Side chains at the interface of a minibinder and a TonB C-terminal domain-containing protein

The target, a TonB C-terminal domain-containing protein: MLQDRLKGSRTCCGHWAGSAVVLATLMMGHAAMAQQAVQHAVVERARPAHVPASIVMETKHSNPPRYPSQVFRDEKEGEAILLVQVAADGQWAGATVLQSTGWPELDEAAQAATRKWRYLPASEDGVPVPGEIRVPVSFKL

The starting design, a minibinder of 75 residues: SQQERRFYETKDGALRKIERLRAAGTATPAEKRTIDEQEAELDRMERELMAGRLTAAEQDDRLDIVIGALMAVGQ

The site on the target comprised a loop from P64 to P68, a helical stretch carrying S69, F72 and R73, the nearby E75, and the end of the chain from V137 to L141. All structures here were predicted and all outcomes inferred from them, with nothing measured.

The binder began with two helices against this site. On helix 1, R6, E9 and T10 lay against target R73, while T10 and A14 touched target F72. Binder R16 formed a salt bridge with target E75, and binder K17 and R20 met target L141. On helix 3, D64 paired with target R66, I67 rested on target S69 and F72, and M71 on target Y67 and L141. This design was the first running best.

The first variant combined R to W at position 6, K to W at position 17 and D to E at position 64, and it ranked lower. Binder W6 stayed against target R73, while W17 met target F72 in place of L141. The longer E64 kept the salt bridge to target R66 and reached P68 and S69. However, the binder shifted, losing contacts that included its R16 salt bridge, which may have outweighed the gains.

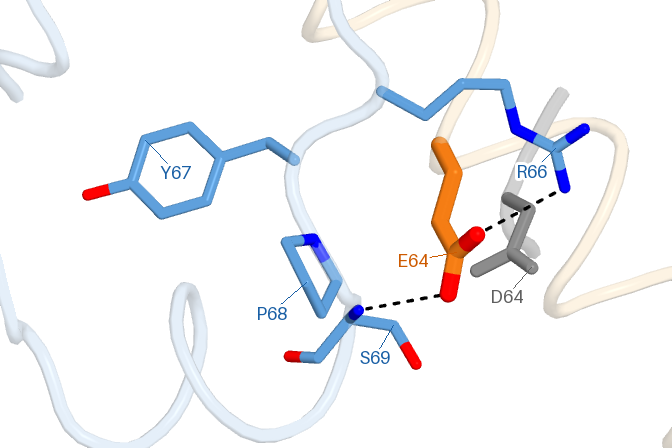
D to E at binder position 64, with the old side chain in gray, the new one in orange and target R66, Y67, P68 and S69 in blue. Throughout, dashed lines are the polar contacts of just the one model drawn; only those that persist from model to model count as bonds in the text.

With R to E at position 6 and I to F at position 67, predicted binding was far weaker. Binder R6 had sat near the like charge of target R73, and I67 against target S69 and F72. The variant could not be placed reliably. An acid should ease the repulsion, so crowding by the new ring is the likelier cause, although the replacements were not separated.

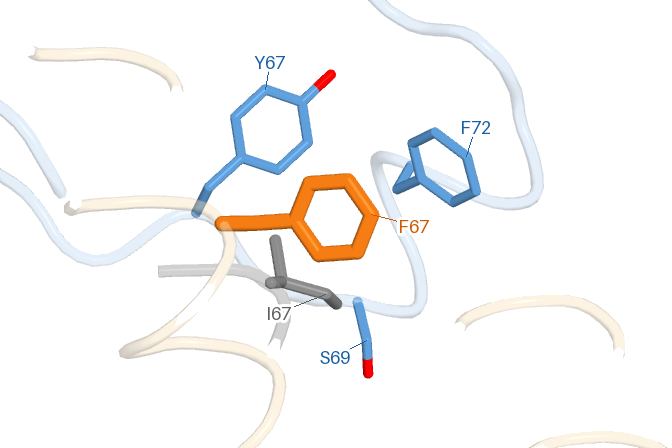
I to F at binder position 67, beside target Y67, S69 and F72.

T to L at position 10, on its own, came out behind in the prediction. Threonine had touched target F72 and R73, whereas leucine touched S69 and R73, and binder R6 lost its packing against R73. The larger side chain may have fitted poorly among these neighbors.

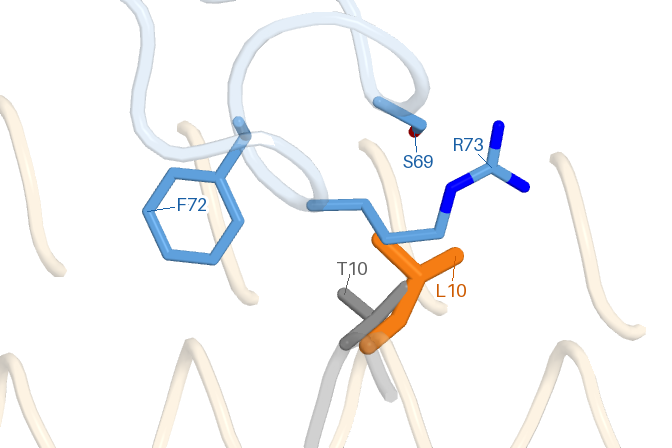
T to L at binder position 10, with target S69, F72 and R73.

A to W at position 14 was expected to hurt greatly. The alanine's methyl group had lain against target F72, and with tryptophan no dependable arrangement of the complex emerged. Helix 1 probably passed too close to the target here to admit an indole ring.

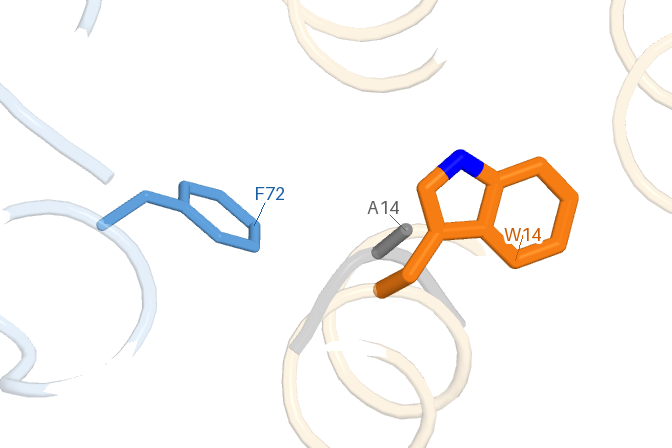
A to W at binder position 14, next to target F72.

A to Y at position 14 ranked far lower. Where alanine had fitted against target F72, tyrosine left the binder's placement uncertain. Two aromatic residues giving the same result suggested a limit on size.

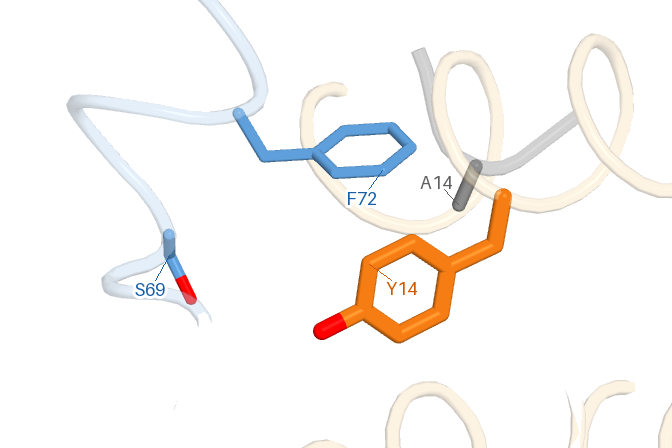
A to Y at binder position 14, near target S69 and F72.

The next variant carried E to Q at position 9, T to I at position 10 and D to W at position 64, and it fell far behind in the prediction. Binder E9 and T10 had lain against target R73, and D64 had paired with target R66. No trustworthy structure resulted. Removing acids opposite these arginines is a plausible cause, as is the bulk of tryptophan.

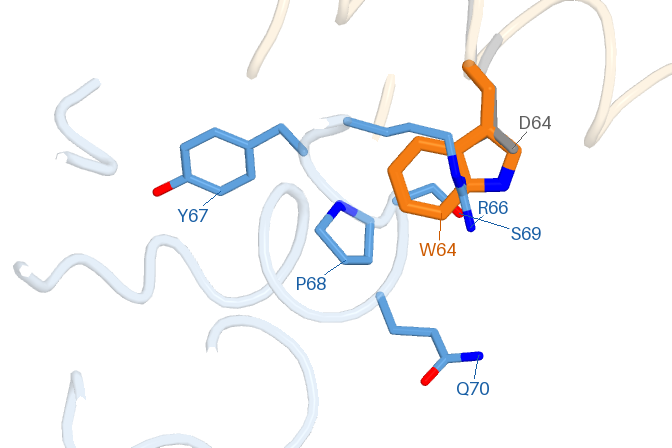
D to W at binder position 64, laid onto the earlier design's pose, with target R66 through Q70.

R to V at position 6 together with G to M at position 13 made predicted binding far stronger. Glycine had hardly reached target F72, but methionine covered both F72 and R73. Valine only grazed target R73 and removed a positive charge from beside it. Binder D61 gained a salt bridge to target R66 and binder D64 a backbone hydrogen bond to target Y67, although the R16 bridge to target E75 was lost. Filling a gap and relieving repulsion may both have contributed. Both replacements entered the running best.

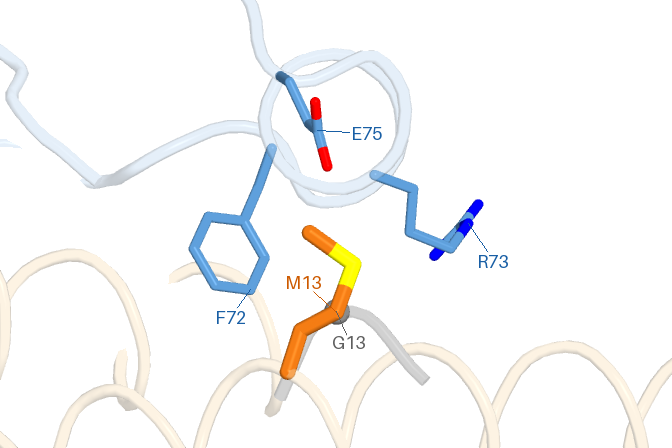
G to M at binder position 13, with target F72, R73 and E75.

Against this new running best, T to M at position 10 with L to M at position 63 ranked far lower. Binder M10 reached target S69 but gave up the threonine's hydrogen bond to target R73, and binder E9 and M13 lost their packing on that arginine. Position 63 only brushed target S69 before and after, so the disturbance around R73 seems the better explanation.

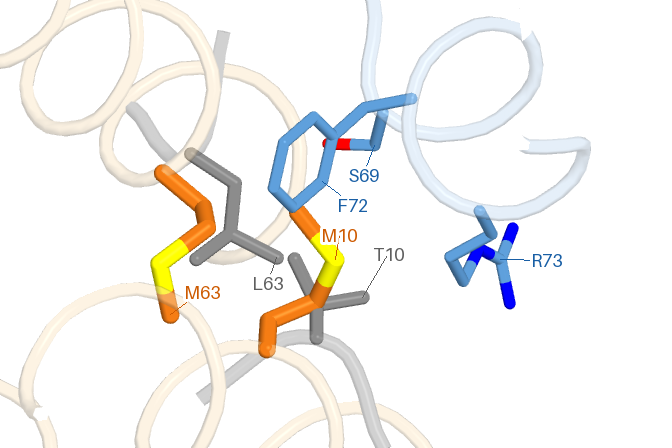
T to M at binder position 10 and L to M at position 63, with target S69, F72 and R73.

With T to A at position 10 and G to F at position 68, predicted binding was much weaker. Binder T10 had contacted target F72 and R73, and G68 had lightly faced the target loop from P64 to Y67. The variant found no reliable placement. Alanine offered less surface and no hydroxyl, while phenylalanine may have filled space that helix 3 needed to approach the loop.

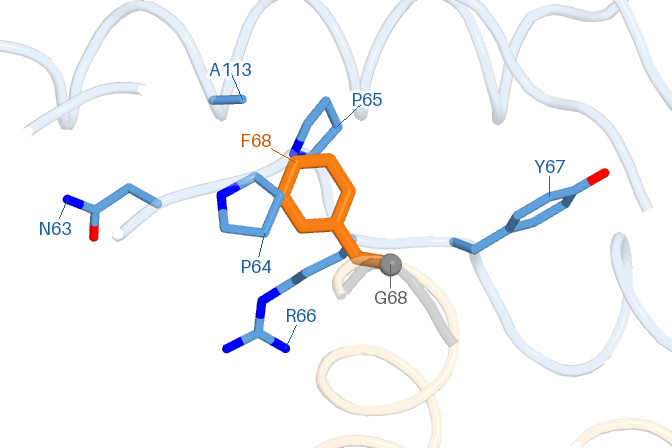
G to F at binder position 68, laid onto the earlier design's pose, with target N63 through Y67 and A113.

Pairing K to M at position 17 with M to E at position 71 gave a variant that ranked far lower. Binder K17 had lain against target L141 and hydrogen-bonded to its backbone, while M71 had rested on target Y67 and F139. The binder now sat differently, with M17 just reaching target E108, and E71 contacting target R66 and forming a salt bridge with target K116. Losing the hold on the target's end and bringing a charge to its aromatic rings may both have unsettled the earlier arrangement.

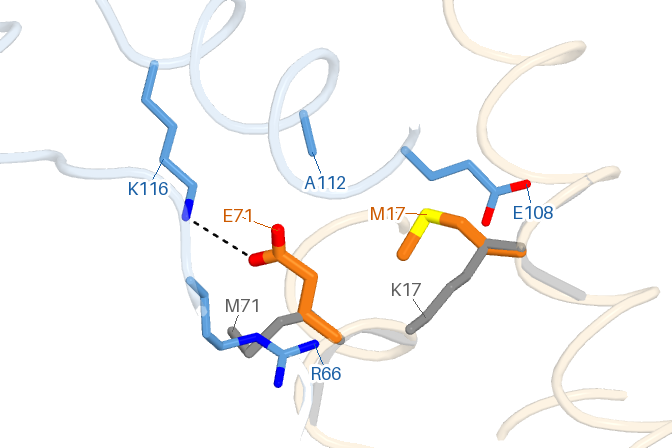
M to E at binder position 71 and K to M at position 17, with the old binder laid onto the new pose, beside target R66, E108, A112 and K116.

D to E at position 61 and I to Q at position 65 were together expected to hurt severely. Both original residues had held target R66, the aspartate by charge and the isoleucine by packing. The new complex was too uncertain to read. Glutamate preserved the charge, so the reach of the acid or the nonpolar surface beside it may have mattered.

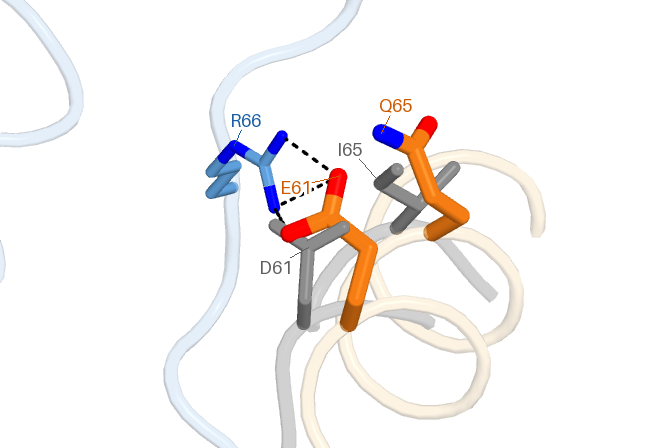
D to E at binder position 61 and I to Q at position 65, around target R66.

A variant with D to Q at position 61, G to V at position 68 and M to F at position 71 came out far behind in the prediction. It removed the acid paired with target R66, added bulk opposite the target loop, and put a rigid ring where methionine had lain on target Y67 and F139. With no credible structure, these possible costs could not be told apart.

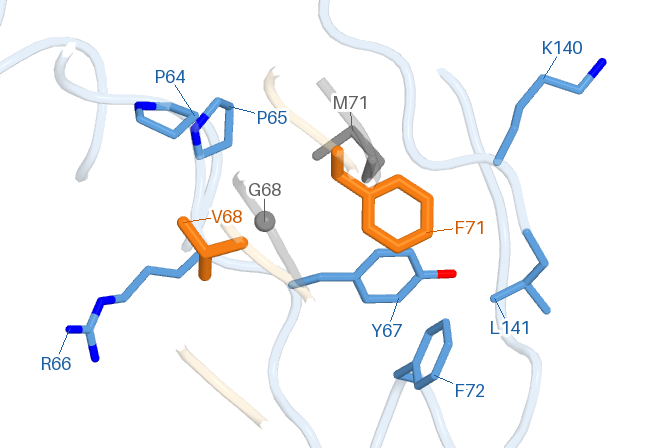
M to F at binder position 71 and G to V at position 68, with target P64 through Y67, F72, K140 and L141.

M to L at position 13, I to V at position 67 and Q to N at position 75 together ranked far lower. Binder L13 still touched target F72 and R73, V67 kept target Y67 and F72 but lost S69, and N75, at the binder's tail, added a hydrogen bond to the backbone of target S138. These modest changes did not explain so large a drop.

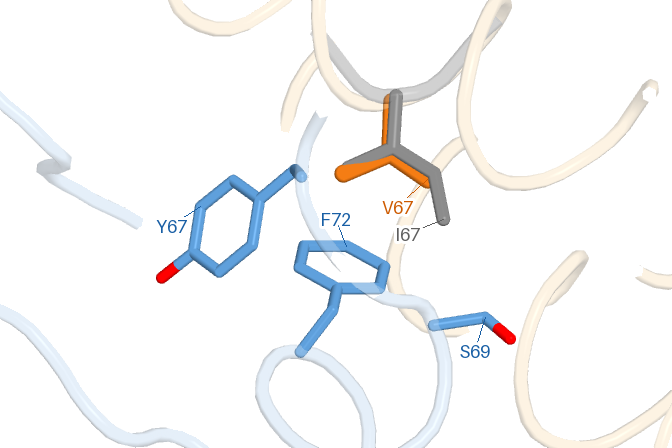
I to V at binder position 67, with target Y67, S69 and F72.

T to L at position 10, D to S at position 64 and A to K at position 69 came out ahead in the prediction. Binder L10 kept the packing on target F72 and R73 without the threonine's hydrogen bond. Binder S64 retained the backbone bond to target Y67 and hydrogen-bonded to target R66, giving up the aspartate's bonds to target S69, which binder D60 now engaged. Binder K69 lay against target P64, which alanine had scarcely reached, and binder E9 gained a salt bridge to target R73. All three replacements were carried forward, including the leucine that had ranked lower alone in the starting design.

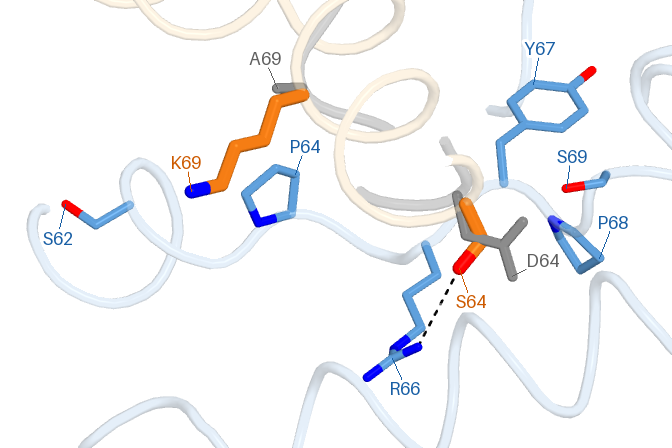
D to S at binder position 64 and A to K at position 69, with target S62, P64 and R66 through S69.

The combination of K to Y at position 17, I to K at position 67 and M to F at position 71 made predicted binding far weaker. Binder K17 had only skimmed target L141, but I67 and M71 had both covered target Y67 and F72. The binder could no longer be positioned with confidence. Burying a lysine's charge against those rings was probably costly, though either new aromatic residue could have contributed.

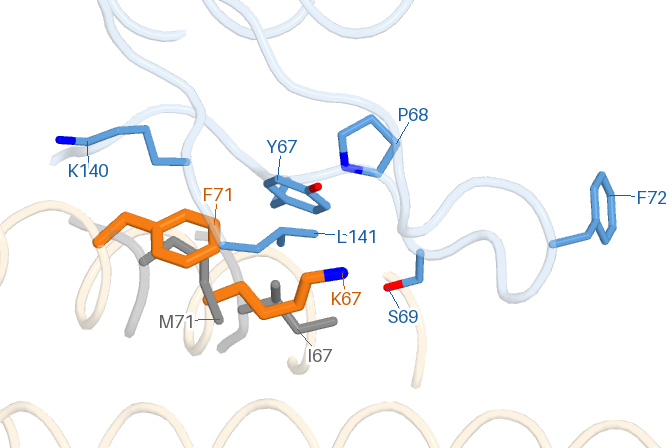
M to F at binder position 71 and I to K at position 67, with target Y67 through S69, F72, K140 and L141.

S to D at position 64 ranked far lower. The restored aspartate recovered its hydrogen bonds to target S69 and its packing along the target loop, while binder D60 lost its bond to S69. This reversal isolated the value of serine in the running best. The aspartate's extra contacts perhaps failed to repay the cost of partly burying a charge and displacing D60.

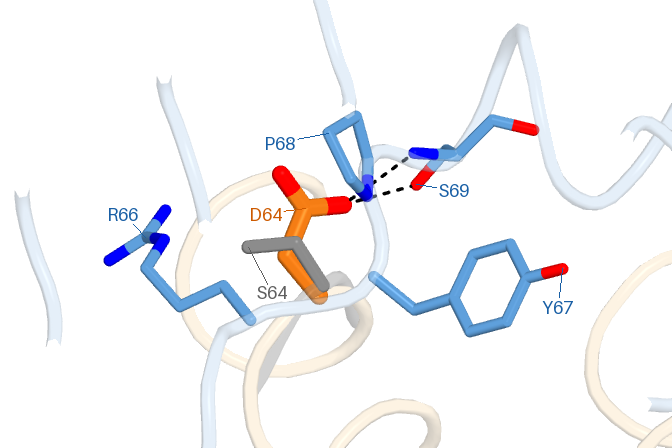
S to D at binder position 64, with target R66, Y67, P68 and S69.

D to K at position 60 with I to M at position 67 was expected to hurt. Binder K60 still bonded to target S69, but through its own backbone, and M67 touched target Y67 and F72 as isoleucine had. Binder L10 and M71 both left target F72, and M71 traded target L141 for F139. Thinner coverage of F72 or the reversed charge could account for the result.

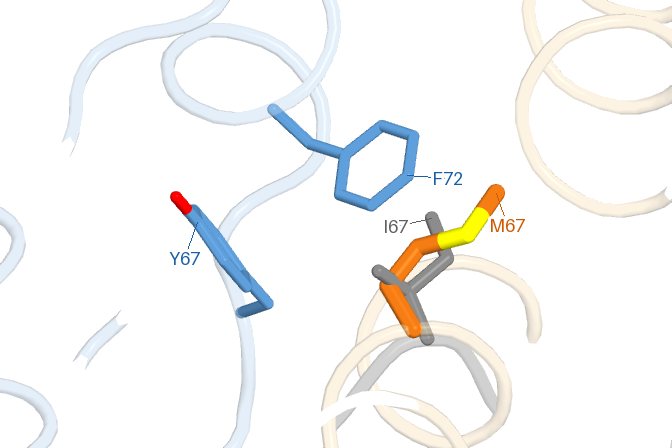
I to M at binder position 67, against target Y67 and F72.

After D to Q at position 61 alone, predicted binding was weaker. Glutamine still lay against target R66 but could not form the salt bridge, and binder S64 also lost its hydrogen bond to that arginine. This suggested that a negative charge here helped to hold R66 in place.

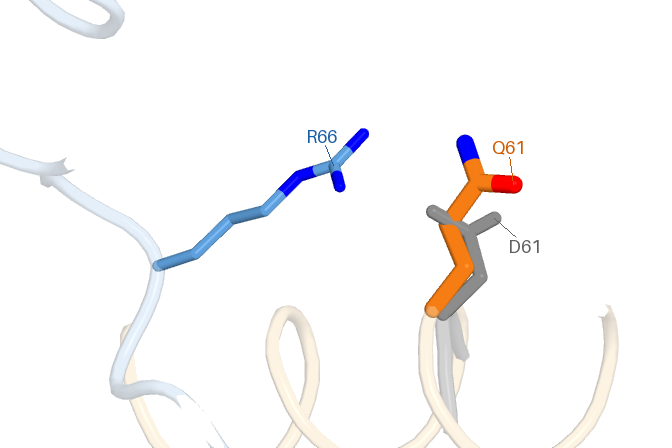
D to Q at binder position 61, beside target R66.

M to N at position 71 ranked higher. Methionine had made nonpolar contacts with target Y67, F72 and L141. Asparagine kept Y67 and hydrogen-bonded to the backbone of target S138 and K140, and binder K17 also gained a bond to the K140 backbone. Binder L10 moved from target F72 toward S69, and S64 lost its bond to target R66. A short amide probably suited the available backbone groups near the target's end, and the replacement was kept.

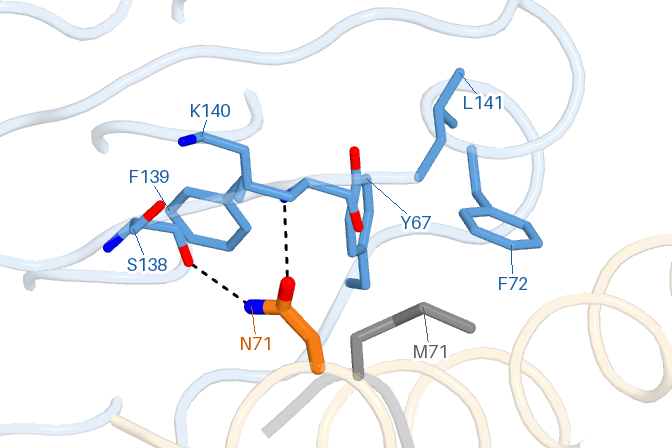
M to N at binder position 71, with target Y67, F72 and S138 through L141.

That variant was the best overall and ranked far above the start, with a confidently predicted interface. It differed from the start by V6, L10, M13, S64, K69 and N71.

The final design: SQQERVFYELKDMALRKIERLRAAGTATPAEKRTIDEQEAELDRMERELMAGRLTAAEQDDRLSIVIGKLNAVGQ

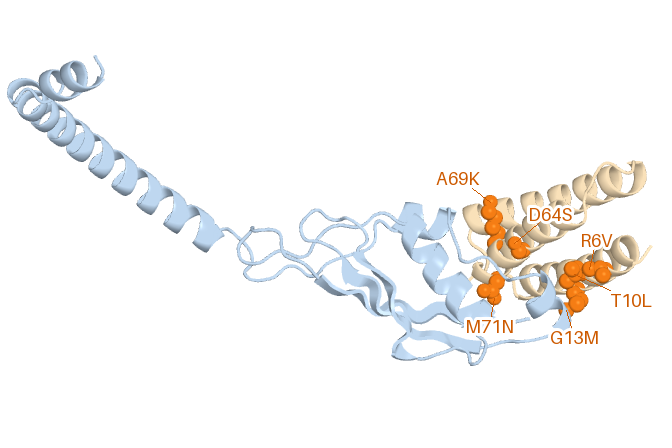
The whole final complex, with the target in pale blue, the binder in pale orange and the side chains that differ from the start as orange spheres.

On binder helix 1, the predictions favored nonpolar cover for target F72 and R73, supplied by methionine at position 13, with an acid at position 9 and an uncharged residue at position 6. Position 10 held threonine or leucine depending on its surroundings, and lysine at position 17 reached the backbone at the target's end. On helix 3, they favored aspartate at position 61 and isoleucine at position 65 around target R66, aspartate at position 60 for target S69, and a small, neutral serine at position 64. Isoleucine at position 67 covered target Y67 and F72, lysine at position 69 rested on target P64, and asparagine at position 71 bonded to the backbone of target S138 and K140.

The clearest things to avoid in the binder, judging by single replacements, were aromatic rings at position 14, loss of the acid at position 61 and a return to aspartate at position 64. Bulk at position 68, a ring or charge at position 67, and phenylalanine or glutamate at position 71 were also disfavored in the predictions, though only in combination with other changes.